The target was the antibiotic biosynthesis monooxygenase from Propionibacteriales.

Target sequence: MEGHGIVLFVSFTARPGRAQDLQEELLALSEASLREPGCHAYLVHADLEDESRVWLYEHWASEEALHEHDQTAHVAAFVAKLPKLTEAGFDRWETALVRPD

Starting nanobody, numbered sequentially along the chain: EVQLQASGGGFVQPGGSLRLSCAASGYTGSIFLMGWFRQAPGKEREFVSAISVRGGAATYYADSVKGRFTISRDNSKNTVYLQMNSLRAEDTATYYCAPLGGRYSSSSREKYDYWGQGTQVTVSS

Here is the predicted structure of the unmutated complex.
């Protein structure tokens, strides 16, 4: 019936000594992203076993909302910082919620 | 495994233009975001531009190149381009391309310094 949007799981590996910097930049990105009309969730999670790993959970109302997000100034600012914060960029999975009827 | 080859560098006078190419092979369908970086001797590698290669195209530029450089893609050739106009002496650097994000094998997530030798751009008056 009604679509439930798109959920993203994203994984970053911080450069040595940069995990807290990466978390701070992702939190700033989250604050700005949550103000976008189609953003349902934008959550930053620290990995409990690998201190260099940071996870990002995003929930967007639609593909259109996600495309608008990709073109924002706050995403552009974050992308420009990625090489200083991470050794190899990020991994990204697009998913849809499987719901019980 | 994803392999990326940057090419198209050269010597040019200030105000000139060059077009760089980044050809991808291997697991190209798993790359979401491709980037251009540059490094001048004695300086740190810096971000230049990026483009999404799946879905709607989003483009990103460092402030120092906005309005002068244009990133684009040709998915039929698995290639990303950087059109560099109004070149200046400070654009002189080795230019590298690399994936910035996506879903690739763990061996494809090598550190940025495994992206090859790059292509030299020299702007001299």
């Amino acid at each position: 019936m009604e679509g439930h949007g798109i959920v993203l799981f994203v994984s970053f590996t911080a450069r040595p000594g940069r995990a807290q910097d990466l978390q701070e930049e992702l939190l700033a990105l989250s604050e700005a992203s949550l103000r976008e009309p189609g953003c349902h969730a934008y959550l930053v999670h620290a990995d409990l076993e690998d201190e260099s790993r940071v996870w990002l959970y995003e929930h967007w109302a639609s593909e259109e909302a996600l495309h608008e997000h990709d073109q924002t100034a706050h995403v552009a600012a974050f992308v420009a910082k990625l090489p200083k914060l991470t050794e190899a960029g990020f991994d990204r999975w697009e998913t849809a919620l499987v719901r019980p009827d | 495994e994803v392999q990326l080859q940057a090419s198209g560098g050269g010597f040019v006078q200030p105000g000139g233009s060059l077009r760089l190419s980044c050809a991808a092979s291997g697991y190209t369908g798993s790359i979401f975001l491709m980037g251009w970086f540059r490094q001048a001797p004695g300086k740190e590698r810096e971000f230049v531009s990026a483009i999404s290669v799946r879905g709607g195209a989003a483009t990103y530029y460092a402030d120092s190149v906005k309005g002068r450089f244009t990133i684009s893609r040709d998915n039929s050739k698995n290639t990303v381009y950087l059109q560099m106009n109004s070149l200046r002496a400070e654009d002189t650097a080795t230019y590298y391309c690399a994936p910035l994000g996506g879903r690739y094998s763990s061996s494809s997530r090598e550190k940025y310094d495994y992206w090859g030798q790059g292509t030299q751009v020299t702007v001299s008056s």

All structures and binding effects described here were predicted by computation, and none was measured.

The first mutant combined F32L in CDR1, G55E and A57P in CDR2, and Y104L in CDR3. Binder Phe32 had packed against target Arg92, while the other positions had only grazed target His67, Gln71, Phe90 and Asp91. The mutant underperformed the starting design in silico, which remained the baseline. Leu32 still met target Arg92, but Glu55 found no stable partner. An aromatic ring may suit the flat guanidinium group of arginine better than leucine does, although no mutation was isolated.

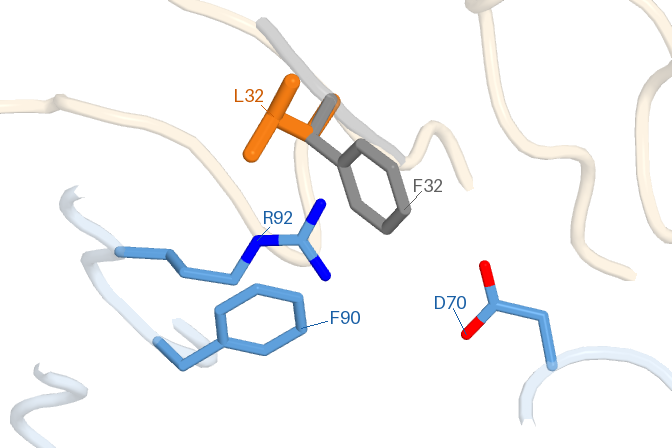
F32L is shown with target Asp70, Phe90 and Arg92, with the old side chain in gray, the new one in orange and target residues in blue. Only one of the repeated predictions is pictured each time, with dashes for its possible hydrogen bonds; the description keeps to bonds found in a majority of the models.

G56N and A58F in CDR2 were next paired with G101T and Y104R in CDR3. Binder Ala58 had packed against target Asp70, and the others had lain at the edge of target His67, Phe90 and Asp91. This combination underperformed by a wide margin in silico and could not be placed reliably on the target. A phenyl ring at 58 or a branched residue at 101 may have crowded a close approach.

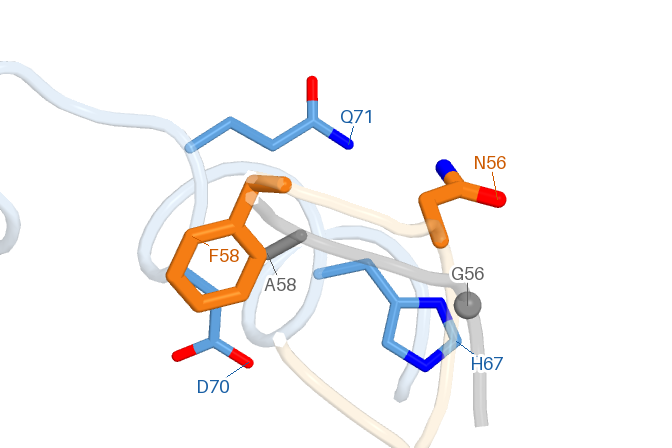
A58F and G56N are shown with target His67, Asp70 and Gln71.

A57L altered a CDR2 alanine that had scarcely reached target Gln71. In silico, the mutant was on a par with the baseline, and it was not kept. The Leu57 backbone formed a hydrogen bond to target Gln71, while binder Ala58 stopped packing against target Asp70. The gain and loss may have offset each other.

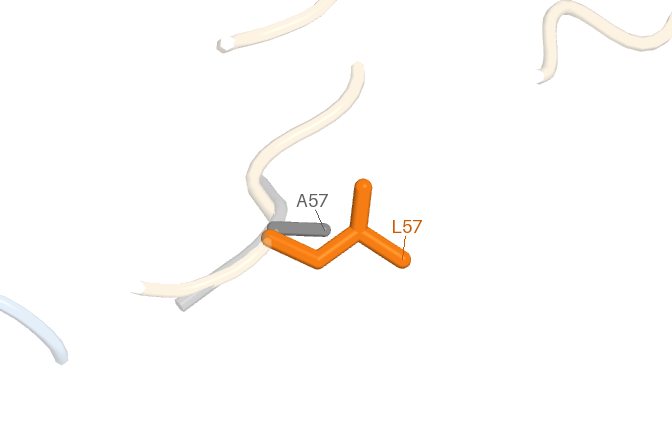
A57L is shown with no target residue near enough to be drawn.

L100M replaced a CDR3 leucine whose backbone had hydrogen-bonded to that of target Phe90, in a strand. The mutant outperformed the baseline in silico and succeeded it. Met100 retained that bond and packed against target Pro83 in a helix. Binder Phe32 gained contact with target Phe90, while framework Phe47 lost target Val79. The flexible, unbranched methionine probably fitted this hydrophobic surface better than leucine.

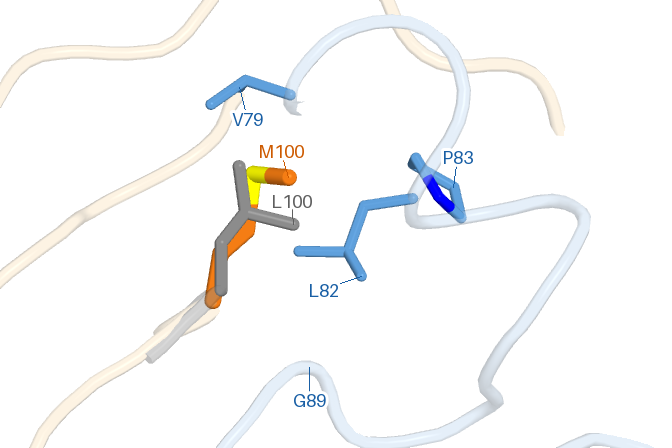
L100M is shown with target Val79, Leu82, Pro83 and Gly89.

G101D changed the neighboring CDR3 glycine, which had only brushed target Phe90. On its own, this mutation made the design underperform severely in silico. Asp101 packed against target Phe90 and binder Arg103 gained hydrogen bonds to target Asp91 and Arg92, but binder Gly102 lost its backbone bond to target Arg92. A side chain at 101, here a charged one against an aromatic ring, probably disturbed the pairing of loop and strand.

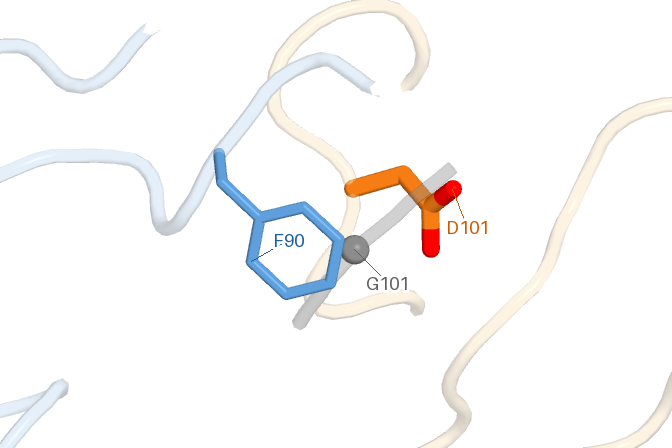
G101D is shown with target Phe90.

Another mutant carried F32Y in CDR1 with M100L, G102R and R109T in CDR3. Binder Phe32 had packed against target Phe90 and Arg92, Met100 and Gly102 had paired with the strand's backbone, and Arg109 had contacted target Ala88. It strongly underperformed the baseline in silico. Tyr32 hydrogen-bonded to target Asp70, Leu100 still reached target Pro83, and Arg102 added bonds that included a salt bridge to target Asp91. However, Thr109 had no lasting contact and binder Arg103 left target Trp93. The new bonds may not have repaid the cost of fitting arginine into a glycine's place.

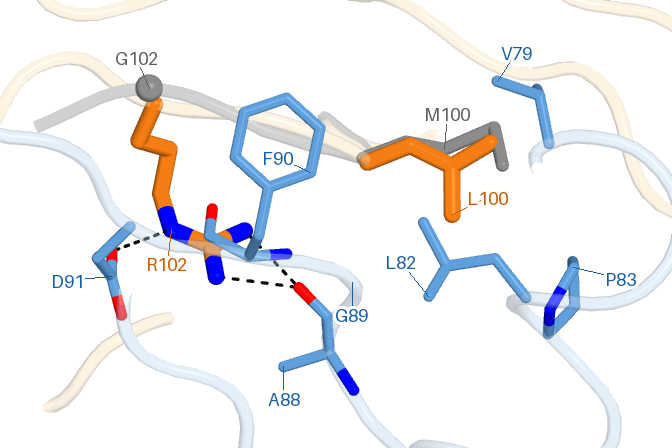
M100L and G102R are shown with target Val79, Leu82, Pro83, Ala88, Phe90 and Asp91.

L33W in CDR1 was combined with G55Y in CDR2 and with Y104N and R109Y in CDR3. Binder Leu33 had packed against target Phe90, Arg109 had engaged target Ala88, and Gly55 and Tyr104 had been peripheral. In silico the mutant underperformed heavily, and no dependable binding mode emerged. Tryptophan may have been too large for the space beside target Phe90, though the other mutations could also have been responsible.

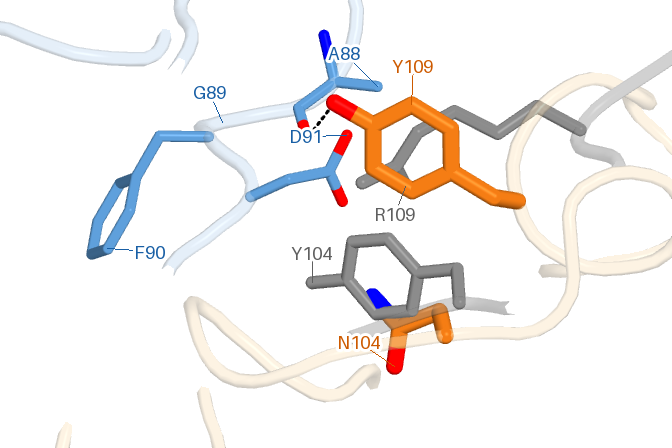
R109Y and Y104N are shown with target Ala88, Gly89, Phe90 and Asp91.

R54G in CDR2 accompanied G102A, Y104V and R109G in CDR3. Binder Arg54 had formed a salt bridge with target Glu94 while lying near the like charge of target Arg92. Gly102 had bonded to the strand, Tyr104 had grazed target Asp91, and Arg109 had held target Ala88. The result underperformed greatly in silico. Ala102 preserved the backbone bonds and Val104 packed against target Asp91 and Trp93, but neither new glycine held the target, and binder Arg103 lost target Trp93. The forfeited arginine contacts and a looser backbone may both have contributed.

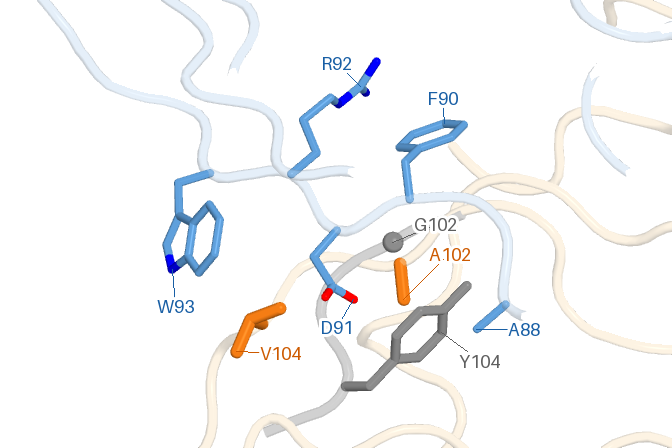
G102A and Y104V are shown with target Ala88, Phe90, Asp91, Arg92 and Trp93.

A50R and G56A in CDR2 were tested with G101Q and G102A in CDR3. Binder Ala50, Gly56 and Gly101 had lightly touched target Val79, His67 and Phe90, respectively, and Gly102 had paired with the strand. This mutant underperformed the baseline sharply in silico. Its position on the target was uncertain, so no contacts could be assigned. Plausible causes were the loss of both CDR3 glycines and a long, charged side chain near hydrophobic target Val79.

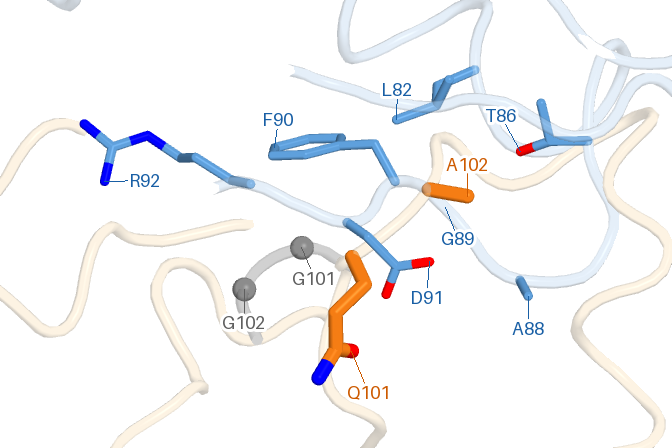
G102A and G101Q, laid onto the baseline's pose, are shown with target Leu82, Ala88, Phe90, Asp91 and Arg92.

F32Y in CDR1 was then joined by G56K and A57P in CDR2 and Y104F in CDR3. Binder Phe32 had rested on target Phe90 and Arg92, while the others had skimmed target His67, Gln71 and Asp91. The mutant outperformed the baseline in silico, and all four mutations were carried forward. Tyr32 kept the ring's packing and added a hydrogen bond to target Asp70, Lys56 packed against target His67, and the Pro57 backbone bonded to target Gln71. Phe104 stayed peripheral. A better grip on this polar stretch of helix was the likely benefit, but F32Y and A57P had each appeared in an unsuccessful combination, and no single mutation could be credited.

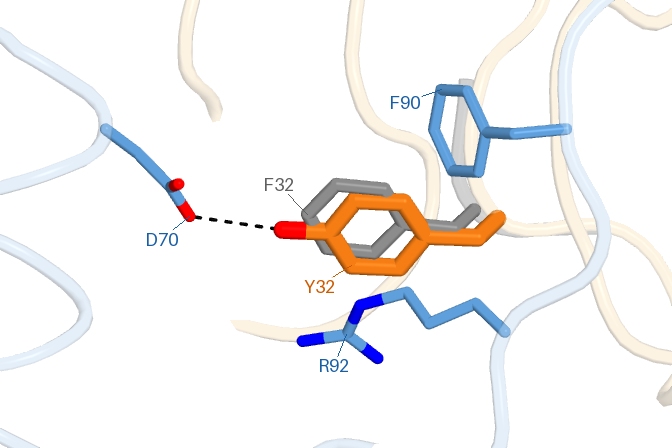
F32Y is shown with target Asp70, Phe90 and Arg92.

L33Q exchanged the CDR1 leucine that had packed against target Phe90. The mutant underperformed in silico. Gln33 still contacted the same ring, which suggested that a polar amide suited this hydrophobic site less well than a compact aliphatic side chain.

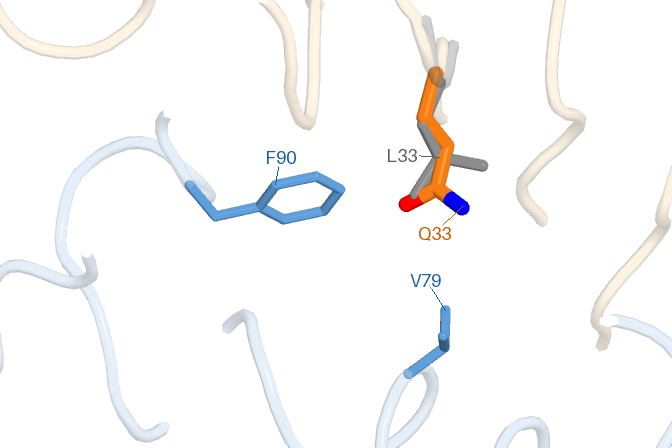
L33Q is shown with target Val79 and Phe90.

L33F in CDR1 came with K56G, P57E and A58V in CDR2. The original residues had contacted target Phe90, His67, Gln71 and Asp70, respectively. In silico, the combination underperformed by a large margin and gave no trustworthy pose. Larger residues at 33 and 58 may have caused crowding, and Glu57 may have been repelled by target Asp70.

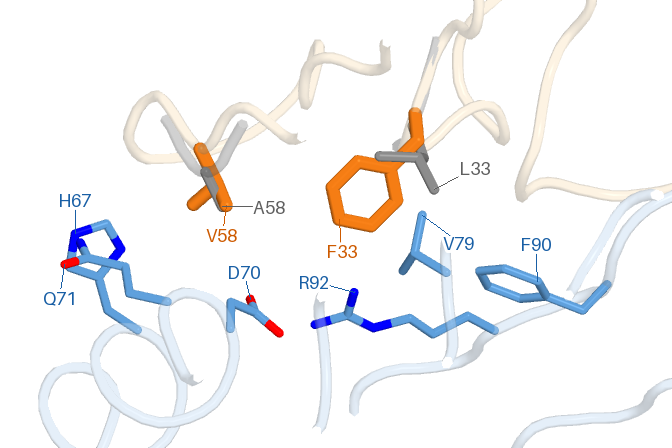
A58V and L33F are shown with target His67, Asp70, Gln71, Val79, Phe90 and Arg92.

Y32W in CDR1, P57T in CDR2, and G102V and R109F in CDR3 were introduced together. Binder Tyr32 had hydrogen-bonded to target Asp70, Pro57 to target Gln71 and Gly102 to the strand, while Arg109 had formed a salt bridge with target Asp91. The mutant underperformed the baseline drastically in silico. Trp32 packed against target Arg92 and Glu94 but missed Asp70 and Phe90, Thr57 lost the hydrogen bond, and Phe109 made no consistent contact. Val102 kept its backbone bonds, so the deficit may have reflected lost polar contacts or strain in the loop.

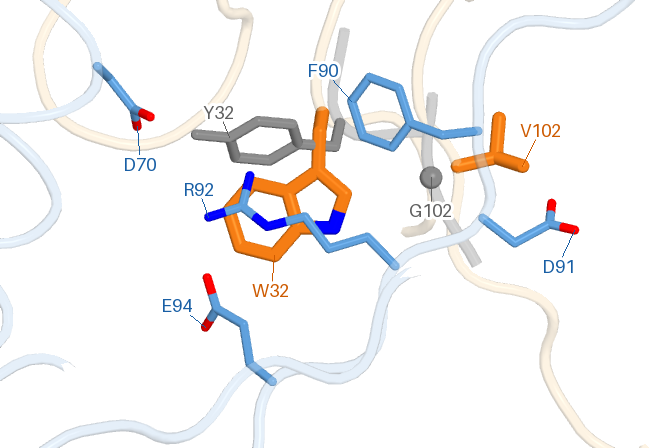
G102V and Y32W are shown with target Asp70, Phe90, Asp91, Arg92 and Glu94.

Y32D and L33Y in CDR1 were paired with M100L and G102S in CDR3. All four original residues had contacted target Phe90, with binder Tyr32 also reaching target Asp70 and Met100 packing against target Leu82 and Pro83. This mutant underperformed very substantially in silico, with no reliable placement. Asp32 would have brought a like charge toward target Asp70, and the mutations together probably disrupted the packing around target Phe90.

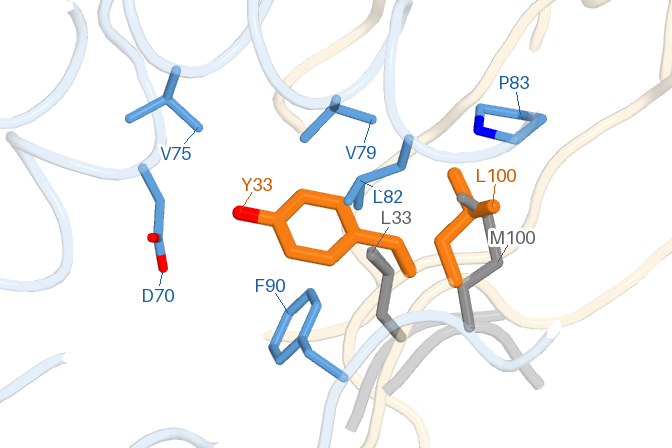
M100L and L33Y are shown with target Asp70, Val75, Val79, Leu82, Pro83 and Phe90.

S52T in CDR2 was combined with R109K, K111R and Y112E in CDR3. Only binder Arg109 had held a steady contact, its salt bridge to target Asp91. The mutant outperformed the baseline in silico and replaced it. Thr52 grazed target Asp70, Lys109 grazed target Ala88 without the salt bridge, and Arg111 and Glu112 did not engage the target. Binder Tyr32 also stopped packing against target Phe90. These contacts did not explain the improvement.

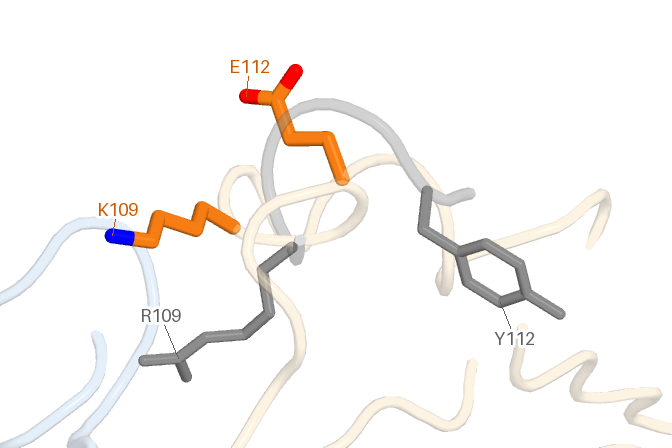
Y112E and R109K are shown with the old binder laid onto the new pose and no target residue near enough to be drawn.

Y32F in CDR1 and T52S in CDR2 were tested with M100I and F104Y in CDR3. Binder Tyr32 had bonded to target Asp70, Met100 had packed against target Leu82 and Pro83, and Thr52 and Phe104 had made only glancing contacts. The mutant underperformed steeply in silico. The pose shifted, Phe32 lacked the hydrogen bond, and Ile100 kept only its backbone bond to target Phe90. Beta-branched isoleucine probably could not match methionine's reach, and new framework contacts with target Val79 and Asp70 evidently did not compensate.

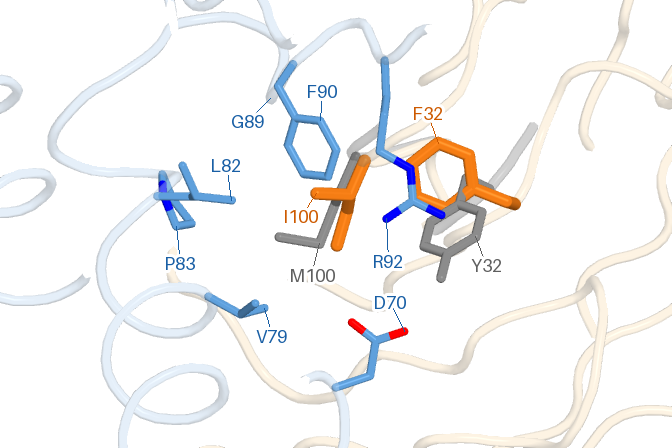
M100I and Y32F are shown with target Asp70, Val79, Leu82, Pro83, Phe90 and Arg92.

The best design carried F32Y, S52T, G56K, A57P, L100M, Y104F, R109K, K111R and Y112E. It far outperformed the starting nanobody in silico, and its interface was predicted with confidence.

Final sequence: EVQLQASGGGFVQPGGSLRLSCAASGYTGSIYLMGWFRQAPGKEREFVSAITVRGKPATYYADSVKGRFTISRDNSKNTVYLQMNSLRAEDTATYYCAPMGGRFSSSSKEREDYWGQGTQVTVSS

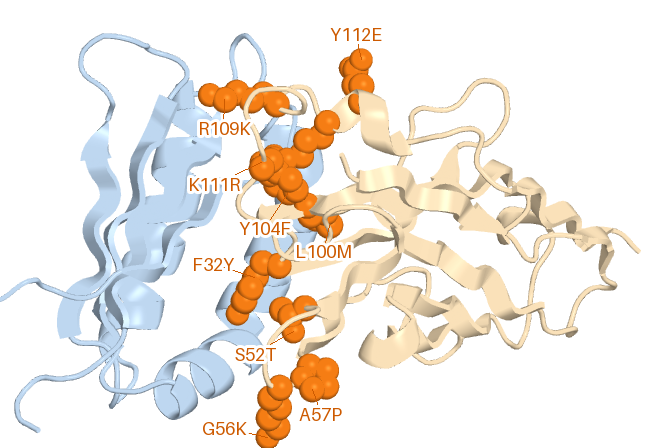
The final complex is shown with the target in pale blue, the binder in pale orange and the side chains that differ from the start as orange spheres.

Overall, the predictions favored a CDR3 that paired its backbone with target Phe90 and Arg92, with glycines at 101 and 102, a flexible hydrophobic Met100 against target Leu82 and Pro83, and Arg103 on target Trp93. In CDR1, they favored leucine at 33 against target Phe90 and, within a combination, a tyrosine at 32 that both packed on target Arg92 and hydrogen-bonded to target Asp70. The helical surface from target His67 to Pro83 was met by Lys56, Pro57 and a small Ala58, together with framework aromatics Phe37, Phe47 and Tyr60, which were never varied.

Single mutations argued against aspartate at 101, glutamine at 33 and leucine in place of Met100. Aromatics at 33, larger residues at 58 and any replacement of Gly102 also fared poorly, though only in combinations. The salt bridge to target Asp91 appeared dispensable, and extra polar contacts did not by themselves improve predicted binding.